# Nanobody designs against the methyltransferase RsmD

The target is 16S rRNA (guanine(966)-N(2))-methyltransferase RsmD from Actinomycetota.

Target sequence: MRIIAGSARGRPVAVPGSGVRPTADRVRESLFSILETYVEDWEQERVLDVYAGSGALGLEARSRGAGSAVFVESDRRTAAVLESNCASLDLQGEVLRMPAGRLGRPSAPATLVFLDPPYALADSEVSEVLARLVHQGWLERGSLVVLERGSGDWHWPDGFSELSDRRYGATRVRIATFRPEGGSMATGDREGT

Starting nanobody, numbered sequentially along the chain: DVQLQASGGGSVQAGGSLRLSCVASQNIEDFYYMGWYRQVPGSQRERVALIRDRRIRYAGSVEGRFTISRDNAKNSIYLQMNNLKPEDSAVYYCRAIGSGPYWGQGTQVTVSS

Modelled complex:
């Protein structure tokens, strides 16, 4: 597996020995080609790579100029491979070794989120992770969420609008934007005017 | 089916101003972003200005001279072009990104020295 574009183009990404299914180079190439239509300036993107694995998605975004990346990976050996990939590619990123469901509050919201959960994980559990990301402040209005699933009847929760839905053999990649309805805030209740 | 109709092109002397308009057939708040692109014959379309929620971006060659704006009530975006230069001559296209990319018809801008 190799970085496709950017500062680390052509450099290898090490894949953990077992239990991790890497996204094919062709699928990543197509996904990032689609993302180029939505991302106007990579330097403005703050990436969250949930179920990061080798980090291929988040590292590709970093290579293309994303301003930051946070990787979530619960498996110790997989996380060690991910850290080694960050170092060997000279692409800085924060690795959080924990389950996606335990993710805490960020220092700043993410603008681009990759979700590549195990295909065996139920859609309801993926929805719970998305709800947690919203609740913990990981998403802002306009954040992009990329979901990689097998087949199935995925439905975005309230507050998400689908932008893209592409199929690559047994892999299906969907992109949505977070735009919660009723963006009004409580106003004036503490200001006295 | 989304339709974008761009207008406001024309001929102007260098240093002059023009304002382009783009009217969408649907609520523009439903798009991820909208923007303006331009194309000189024989070249690829280049990005001029984008507006996404509260973020605006300009190409370096037009920053400080062009202003993109949005009027949700009229389902429209605009490009105010000031201090026009001959190199700004091109066909200008409105673009919207939602469930797919949408392009408007071009409007010609010609700046004479």
């Amino acid at each position: 597996m190799r970085i496709i574009a950017g500062s680390a183009r052509g450099r290898p990404v090490a894949v953990p020995g077992s239990g991790v299914r890497p996204t094919a180079d062709r699928v990543r190439e197509s996904l990032f080609s689609i993302l180029e239509t939505y991302v106007e300036d990579w330097e403005q993107e703050r990436v969250l790579d949930v179920y990061a694995g080798s980090g291929a998605l988040g590292l590709e975004a970093r290579s293309r100029g994303a301003g930051s990346a946070v990787f979530v990976e619960s498996d110790r050996r997989t996380a060690a491979v991910l850290e080694s990939n960050c170092a060997s590619l000279d692409l800085q990123g924060e690795v959080l070794r924990m389950p996606a469901g335990r993710l805490g509050r960020p220092s700043a919201p993410a603008t681009l989120v990759f979700l590549d959960p195990p295909y065996a994980l139920a859609d309801s559990e993926v929805s719970e992770v998305l709800a947690r990301l919203v609740h913990q402040g990981w998403l802002e209005r306009g954040s992009l969420v990329v979901l990689e699933r097998g087949s199935g009847d995925w439905h975005w929760p309230d507050g998400f609008s689908e932008l893209s839905d592409r199929r690559y053999g047994a892999t299906r990649v969907r992109i949505a934007t977070f735009r919660p309805e009723g963006g009004s805030m409580a106003t004036g209740d503490r200001e006295g005017t | 089916d989304v339709q974008l109709q761009a207008s406001g092109g024309g001929s102007v002397q260098a240093g002059g101003s023009l304002r382009l308009s783009c009217v969408a057939s649907q609520n523009i708040e439903d798009f991820y972003y909208m923007g303006w692109y331009r194309q000189v014959p024989g070249s690829q379309r280049e990005r001029v200005a984008l507006i996404r929620d509260r973020r605006i971006r300009y190409a370096g060659s037009v920053e400080g001279r062009f202003t993109i704006s949005r009027d949700n009530a009229k389902n429209s975006i605009y490009l105010q072009m000031n201090n026009l230069k001959p190199e700004d001559s091109a066909v200008y296209y409105c673009r919207a990104i939602g469930s797919g990319p949408y392009w408007g018809q071009g409007t010609q801008v010609t700046v004479s020295s």

All structures and binding outcomes here come from computation, not measurement.

## Phenylalanine 31 to leucine, glycine 98 to tyrosine

The template, meaning the best design so far, is initially the starting nanobody. Its Phe31 (CDR1) makes a backbone hydrogen bond to target Arg179, and Gly98 (CDR3) grazes target Tyr38 and Leu163. Will the target be bound less tightly after these changes?

Yes, predicted binding is weaker, with no reliable pose. Tyrosine may be too bulky for glycine's place, though either change could be responsible.

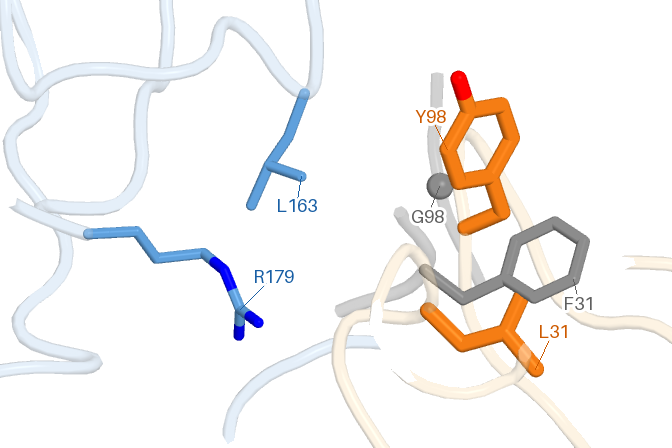
Phenylalanine 31 to leucine and glycine 98 to tyrosine near target Leu163 and Arg179, with old side chains gray, new ones orange and target residues blue. Each close-up shows one of several predicted models, with close polar atoms joined by dashes; only those that persist from model to model count as bonds in the text.

## Tyrosine 32 to threonine, arginine 57 to tyrosine, isoleucine 97 to methionine

Binder Tyr32 (CDR1) packs against target Tyr38, Gly142, Leu144, Leu163 and Thr177, and hydrogen-bonds to the Gly142 backbone. Binder Arg57 (CDR2) meets target Gln44, and Ile97 (CDR3) meets Tyr38. With these changes, would binding suffer?

Yes, it is predicted to suffer, and the pose is uncertain. Threonine is probably too short to fill tyrosine's largely hydrophobic pocket.

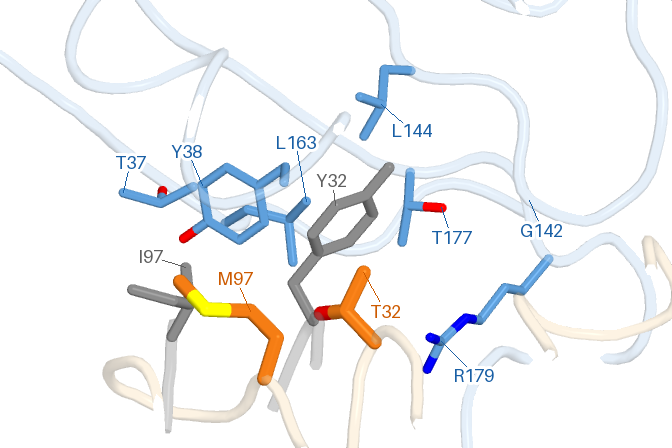
Tyrosine 32 to threonine and isoleucine 97 to methionine, with target Tyr38, Leu144 and Leu163.

## Tyrosine 32 to aspartate, aspartate 53 to leucine

Binder Tyr32 occupies that pocket, while Asp53 (CDR2) rests against target Arg141. What is the expected outcome relative to the template?

Binding is likely much impaired, and no dependable pose emerges. The pair would bury a charge among leucines and remove an acid from beside an arginine, both plausibly costly.

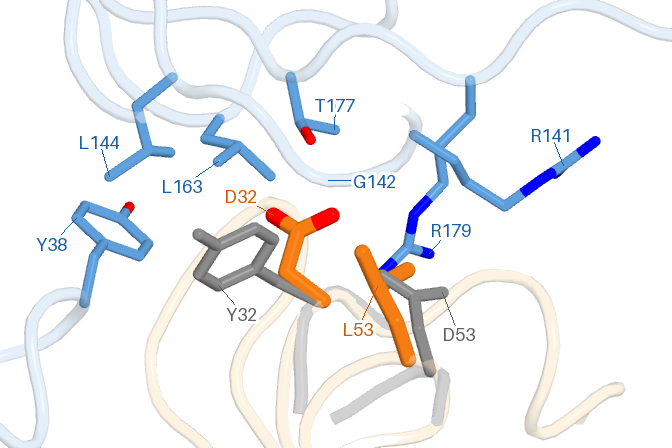
Tyrosine 32 to aspartate and aspartate 53 to leucine, with target Arg141, Leu144 and Leu163.

## Glutamate 29 to proline, tyrosine 33 to glutamate, leucine 50 to tryptophan

In CDR1, Glu29's backbone hydrogen-bonds to target Arg179, while Tyr33 bonds to the target's Thr37 backbone and lies against Tyr38. Binder Leu50 (CDR2) touches target Glu40. Are these changes bad news for binding?

Yes, the prediction is very bad news, with no trustworthy pose. The new glutamate may be repelled by target Glu40, though proline's stiffness or tryptophan's bulk could also matter.

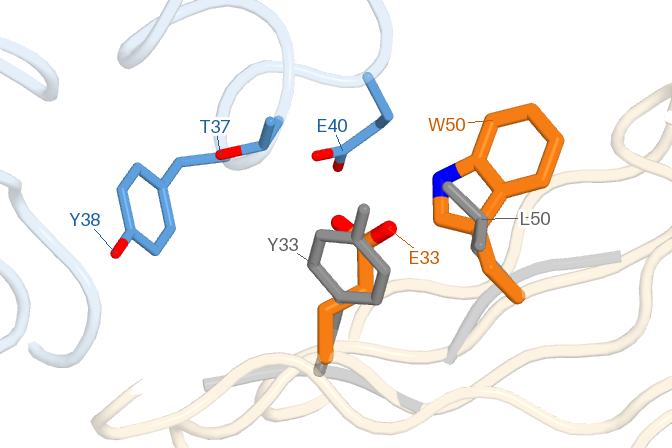
Tyrosine 33 to glutamate and leucine 50 to tryptophan, with target Thr37, Tyr38 and Glu40.

## Tyrosine 33 to arginine, arginine 57 to lysine, isoleucine 97 to glycine

Binder Tyr33 and Ile97 both lean on target Tyr38, and Arg57 on target Gln44. Will the target be held less tightly afterward?

Yes, far less tightly in the prediction, and the pose is unresolved. Removing two hydrophobic partners of Tyr38 is a likely cause.

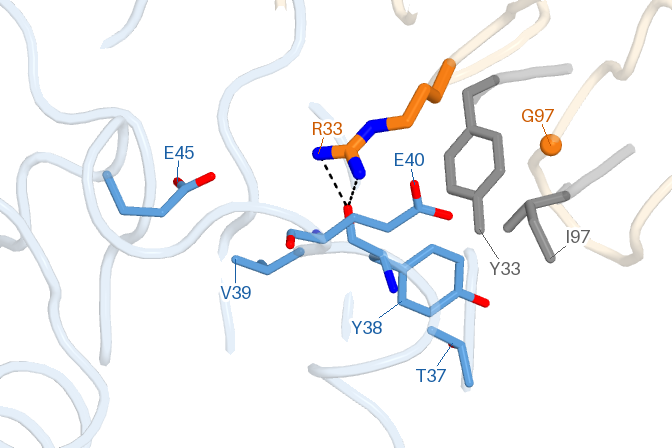
Tyrosine 33 to arginine and isoleucine 97 to glycine, with target Thr37, Tyr38 and Glu40.

## Arginine 52 to lysine, isoleucine 97 to valine

Binder Arg52 (CDR2) only brushes target Tyr38 and Glu45, while Ile97 packs against Tyr38. If these changes were made, would binding suffer?

No, predicted binding improves, and this design becomes the template. In a shifted pose, Lys52 brushes target Gly142 and Val97 contacts both Thr37 and Tyr38. The binder's Ser99 backbone now hydrogen-bonds to Tyr38, and its Pro101 meets Thr37. Smaller side chains may let CDR3 settle closer, but neither change can be credited alone.

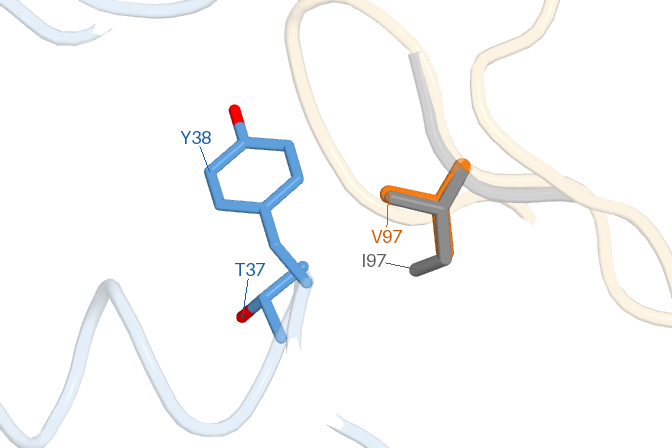
Isoleucine 97 to valine beside target Thr37 and Tyr38.

## Tyrosine 32 to histidine, valine 97 to isoleucine, proline 101 to arginine

Binder Tyr32 fills its pocket, Val97 touches target Thr37 and Tyr38, and Pro101 (CDR3) touches Thr37. How is this design expected to compare?

Binding is likely far poorer, with no credible pose. The starting design accommodates isoleucine at 97, so suspicion falls more on the smaller, more polar histidine or the arginine.

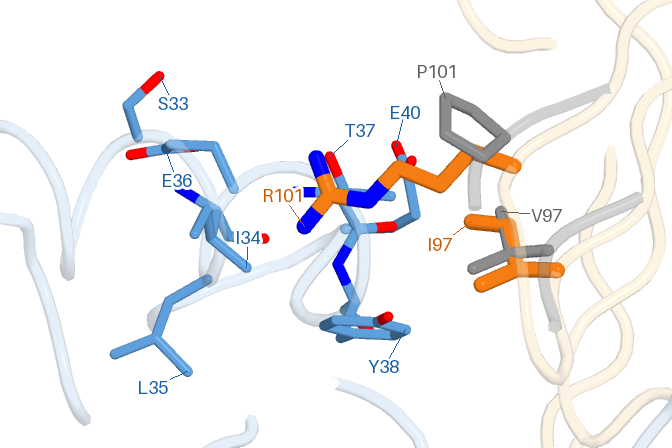
Proline 101 to arginine and valine 97 to isoleucine, with target Glu36, Thr37 and Tyr38.

## Tyrosine 32 to histidine, aspartate 53 to threonine, arginine 95 to serine

Binder Tyr32 sits in the pocket, Asp53 now forms salt bridges with target Arg141 and Arg179, and Arg95 (CDR3) skims target Thr37. Is changing them bad news?

Yes, predicted binding falls sharply, and the binder cannot be placed reliably. Threonine cannot form salt bridges, and histidine probably fills the pocket poorly.

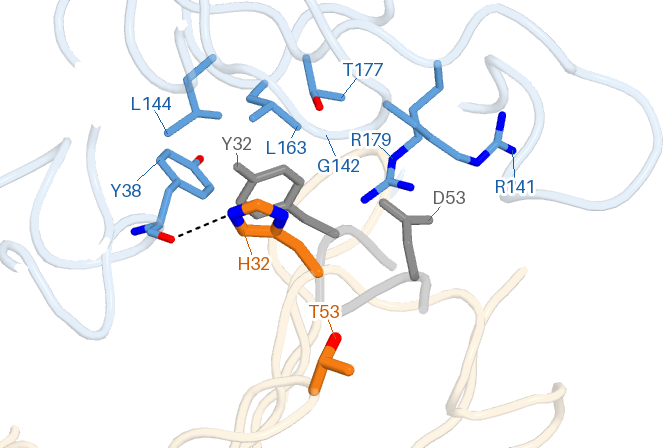
Tyrosine 32 to histidine and aspartate 53 to threonine, with target Tyr38, Arg141 and Arg179.

## Glutamine 26 to valine, serine 99 to leucine

Binder Gln26 (CDR1) has no lasting target contact, and Ser99 (CDR3) hydrogen-bonds through its backbone to target Tyr38. Will the target be bound less tightly?

No, about equally tightly by prediction, so the template stays. Val26 also makes no stable contact. Leu99 packs against target Leu163 instead of bonding to Tyr38, but binder Asp53 loses its bridge to Arg179 and binder Arg55 nears the like-charged target Arg46. Gains and losses may cancel.

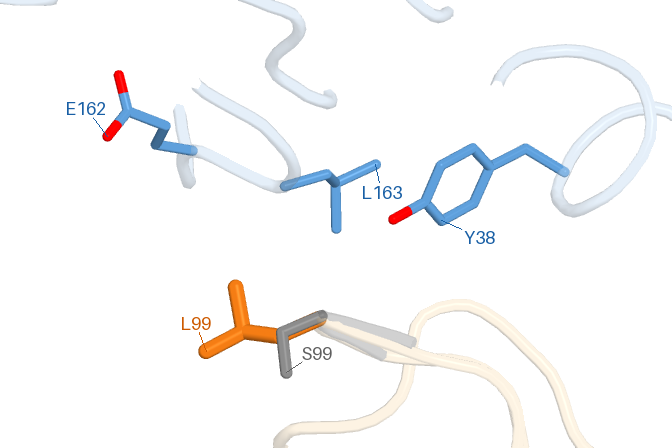
Serine 99 to leucine near target Tyr38, Glu162 and Leu163.

## Phenylalanine 31 to leucine, tyrosine 32 to asparagine, glycine 100 to alanine

Binder Phe31 lightly touches target Arg179 and Met185, Tyr32 holds the pocket, and Gly100 (CDR3) grazes target Tyr38. Would binding suffer from these changes?

Yes, severely, according to the prediction, which yields no firm pose. Small, polar asparagine is the likeliest culprit, since it replaces the residue with the broadest contact.

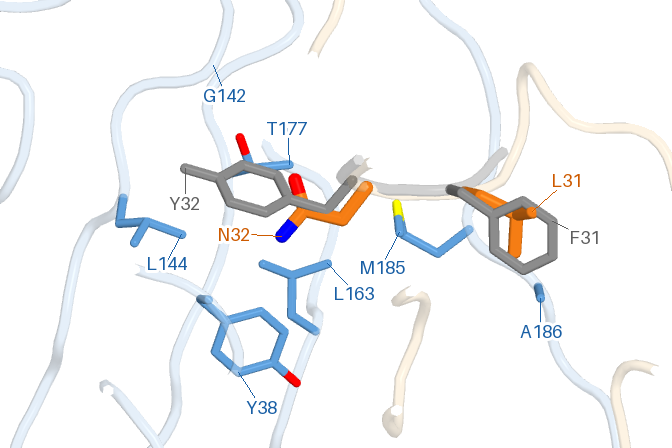
Tyrosine 32 to asparagine and phenylalanine 31 to leucine, with target Tyr38, Leu163 and Met185.

## Aspartate 53 to asparagine, valine 97 to serine

Binder Asp53 bridges target Arg141 and Arg179, while Val97 lies against target Thr37 and Tyr38. What outcome is expected against the template?

Binding is likely much weaker, and the pose is in doubt. Tyr32 is intact, so the pocket alone seems insufficient. The lost charge, the lost hydrophobic packing or both could explain the drop.

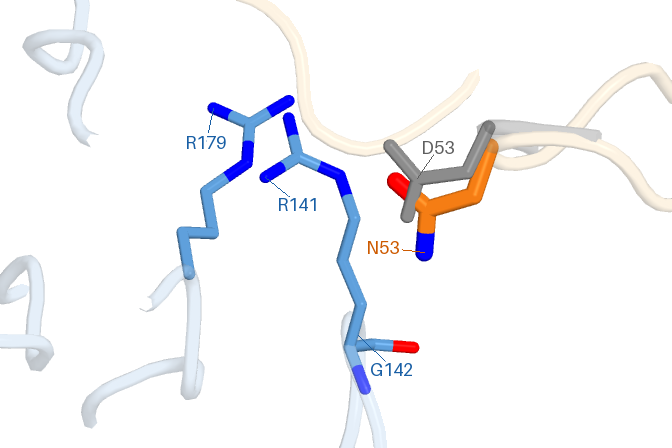
Aspartate 53 to asparagine near target Arg141, Gly142 and Arg179.

## Tyrosine 32 to leucine, arginine 55 to glutamine

Binder Tyr32 both packs in the pocket and bonds to target Gly142, whereas Arg55 (CDR2) just reaches target Gln44. Is this pair bad news for binding?

Yes, the predicted news is bad. Gln55 still skims Gln44, and Leu32 retains target Tyr38, Leu163 and Thr177 but loses Gly142 and Leu144. The pose shifts, breaking the binder's Asp53 bridge to Arg179 and its Gly98 backbone bond to Tyr38. Hydrophobicity apparently cannot replace tyrosine's reach and hydroxyl.

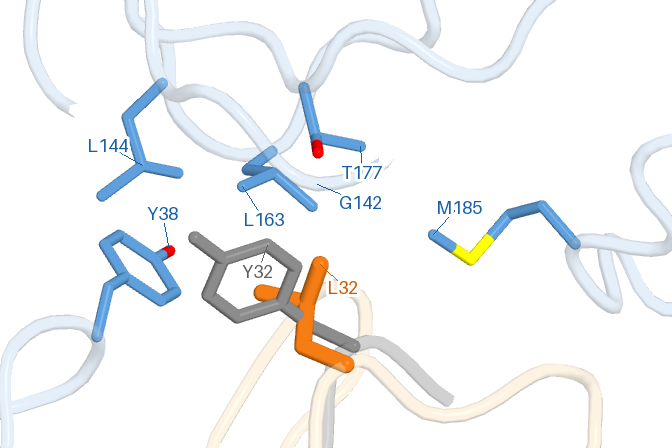
Tyrosine 32 to leucine among target Tyr38, Gly142, Leu144, Leu163 and Thr177.

## Tyrosine 33 to phenylalanine, glycine 100 to serine

Binder Tyr33 hydrogen-bonds to the target's Thr37 backbone and packs against Tyr38 and Glu40, while Gly100 grazes Tyr38. Will the target be held less tightly?

No, the predicted hold is about the same, and the template is kept. The pose moves, Ser100 has no lasting contact, and binder Val97 leaves Thr37. Phe33 keeps the packing without the hydrogen bond, suggesting that the hydroxyl is dispensable here.

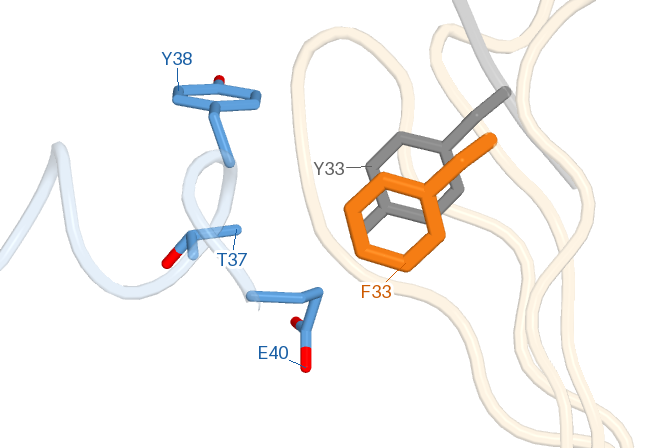
Tyrosine 33 to phenylalanine beside target Thr37, Tyr38 and Glu40.

## Tyrosine 33 to isoleucine, isoleucine 56 to leucine, serine 99 to threonine

Binder Tyr33 contacts target Thr37, Tyr38 and Glu40. Ile56 (CDR2) has no stable contact, and Ser99's backbone bonds to target Tyr38. Would binding suffer if all three were changed?

No, it is predicted to improve, making this the new template. Ile33 still packs against Tyr38 and Glu40, and Leu56 stays off the interface. Thr99 keeps the Tyr38 bond, packs against target Leu163 and Thr187, and bonds backbone to backbone with Ala186. In the shifted pose, binder Gln26 and Asp30 hydrogen-bond to target Thr187 and Ala186 respectively, while Gly98 loses its Tyr38 bond. The wider contact may explain the gain, which cannot be assigned to one change.

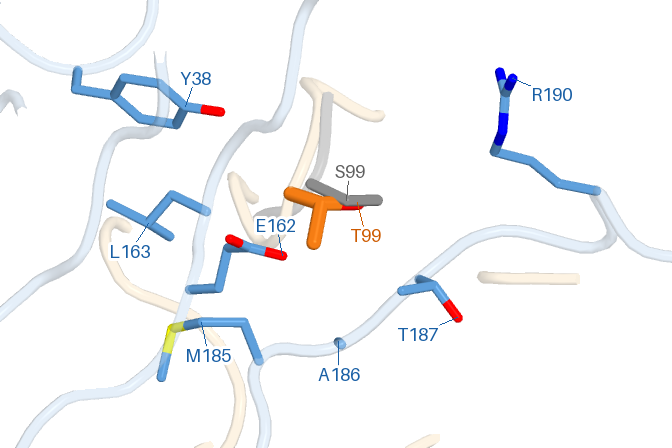
Serine 99 to threonine, with target Tyr38, Leu163, Ala186 and Thr187.

## Tyrosine 32 to arginine, aspartate 53 to asparagine

Binder Tyr32 and Asp53 both hydrogen-bond to the target's Gly142 backbone, Tyr32 from the pocket and Asp53 while bridging Arg141 and Arg179. What is expected relative to the template?

Binding is likely greatly impaired, with no convincing pose. Adding a positive charge and removing a negative one probably suits this arginine-flanked pocket badly.

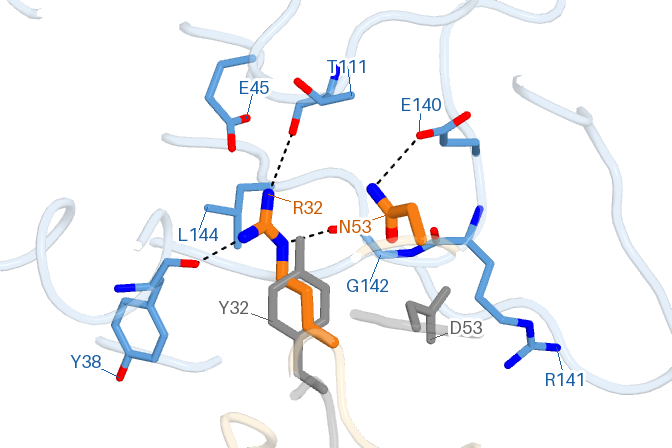
Tyrosine 32 to arginine and aspartate 53 to asparagine, with target Tyr38, Arg141 and Gly142.

## Arginine 54 to isoleucine, proline 101 to aspartate

Binder Arg54 (CDR2) lies against target Arg141, positive beside positive, and Pro101 packs against target Thr37. Are these changes bad news?

No, the prediction is good news, and this design becomes the template. Ile54 keeps the packing without the like charge, a plausible source of the gain, while Asp101 only skims Thr37. As the pose shifts, binder Arg47 gains a salt bridge to target Glu40, Lys52 bonds to the Val39 backbone, and Gly98 bonds to Tyr38 again. The binder's Gln26 and Asp30 contacts disappear.

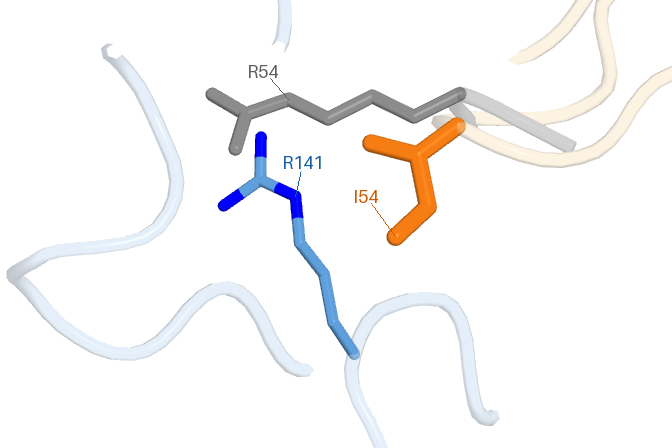
Arginine 54 to isoleucine beside target Arg141.

## Glutamate 29 to leucine, aspartate 53 to glutamate, arginine 55 to lysine

Binder Glu29's backbone bonds to target Arg179, and Asp53 bridges Arg141 and Arg179. Binder Arg55 pairs with target Glu140 and bonds to the Arg141 backbone. Will the target be bound less tightly?

Yes, predicted binding is far weaker, and the pose is unreliable. Both CDR2 changes preserve charge, so exact length and shape may matter, although losing Glu29 could contribute.

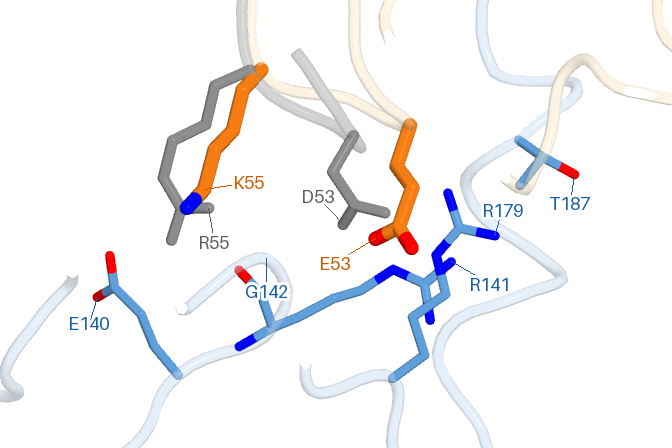
Aspartate 53 to glutamate and arginine 55 to lysine, with target Glu140, Arg141 and Arg179.

## The final design and what the target favors

The best design carries Ile33, Lys52, Ile54, Leu56, Val97, Thr99 and Asp101. Its predicted binding is far better than the start's, with a confidently modelled interface.

Final sequence: DVQLQASGGGSVQAGGSLRLSCVASQNIEDFYIMGWYRQVPGSQRERVALIKDIRLRYAGSVEGRFTISRDNAKNSIYLQMNNLKPEDSAVYYCRAVGTGDYWGQGTQVTVSS

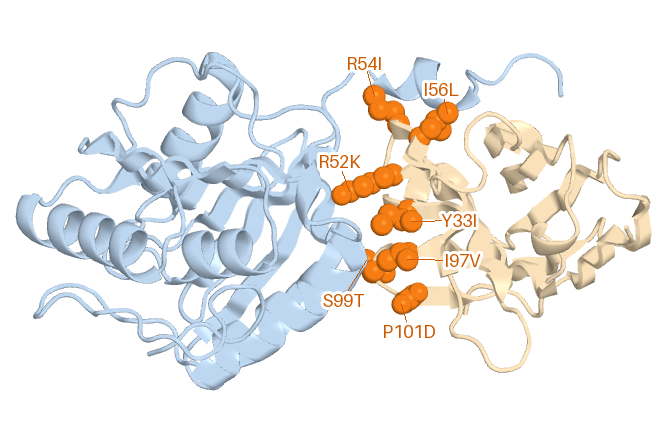
The final complex, with the target pale blue, the binder pale orange and side chains that differ from the start as orange spheres.

The predictions favor keeping binder Tyr32 in the pocket of target Tyr38, Gly142, Leu144, Leu163 and Thr177, and Asp53 beside target Arg141 and Arg179. Every design replacing either fares worse, though always with other changes present.

Around target Tyr38, they favor hydrophobic side chains at binder positions 33 and 97, here isoleucine and valine, with glycine at 98 and threonine at 99 reaching target Leu163. Positive binder residues suit the target's acids: framework Arg47 and CDR2 Arg57 pair with Glu40, Lys52 with Glu45, and Arg55 with Glu140. Next to target Arg141, a neutral hydrophobic residue at 54 appears preferable to arginine.

The predictions argue against charge at 33, glycine or serine at 97, bulk at 98, and assuming that a similar side chain can stand in for Tyr32 or Asp53.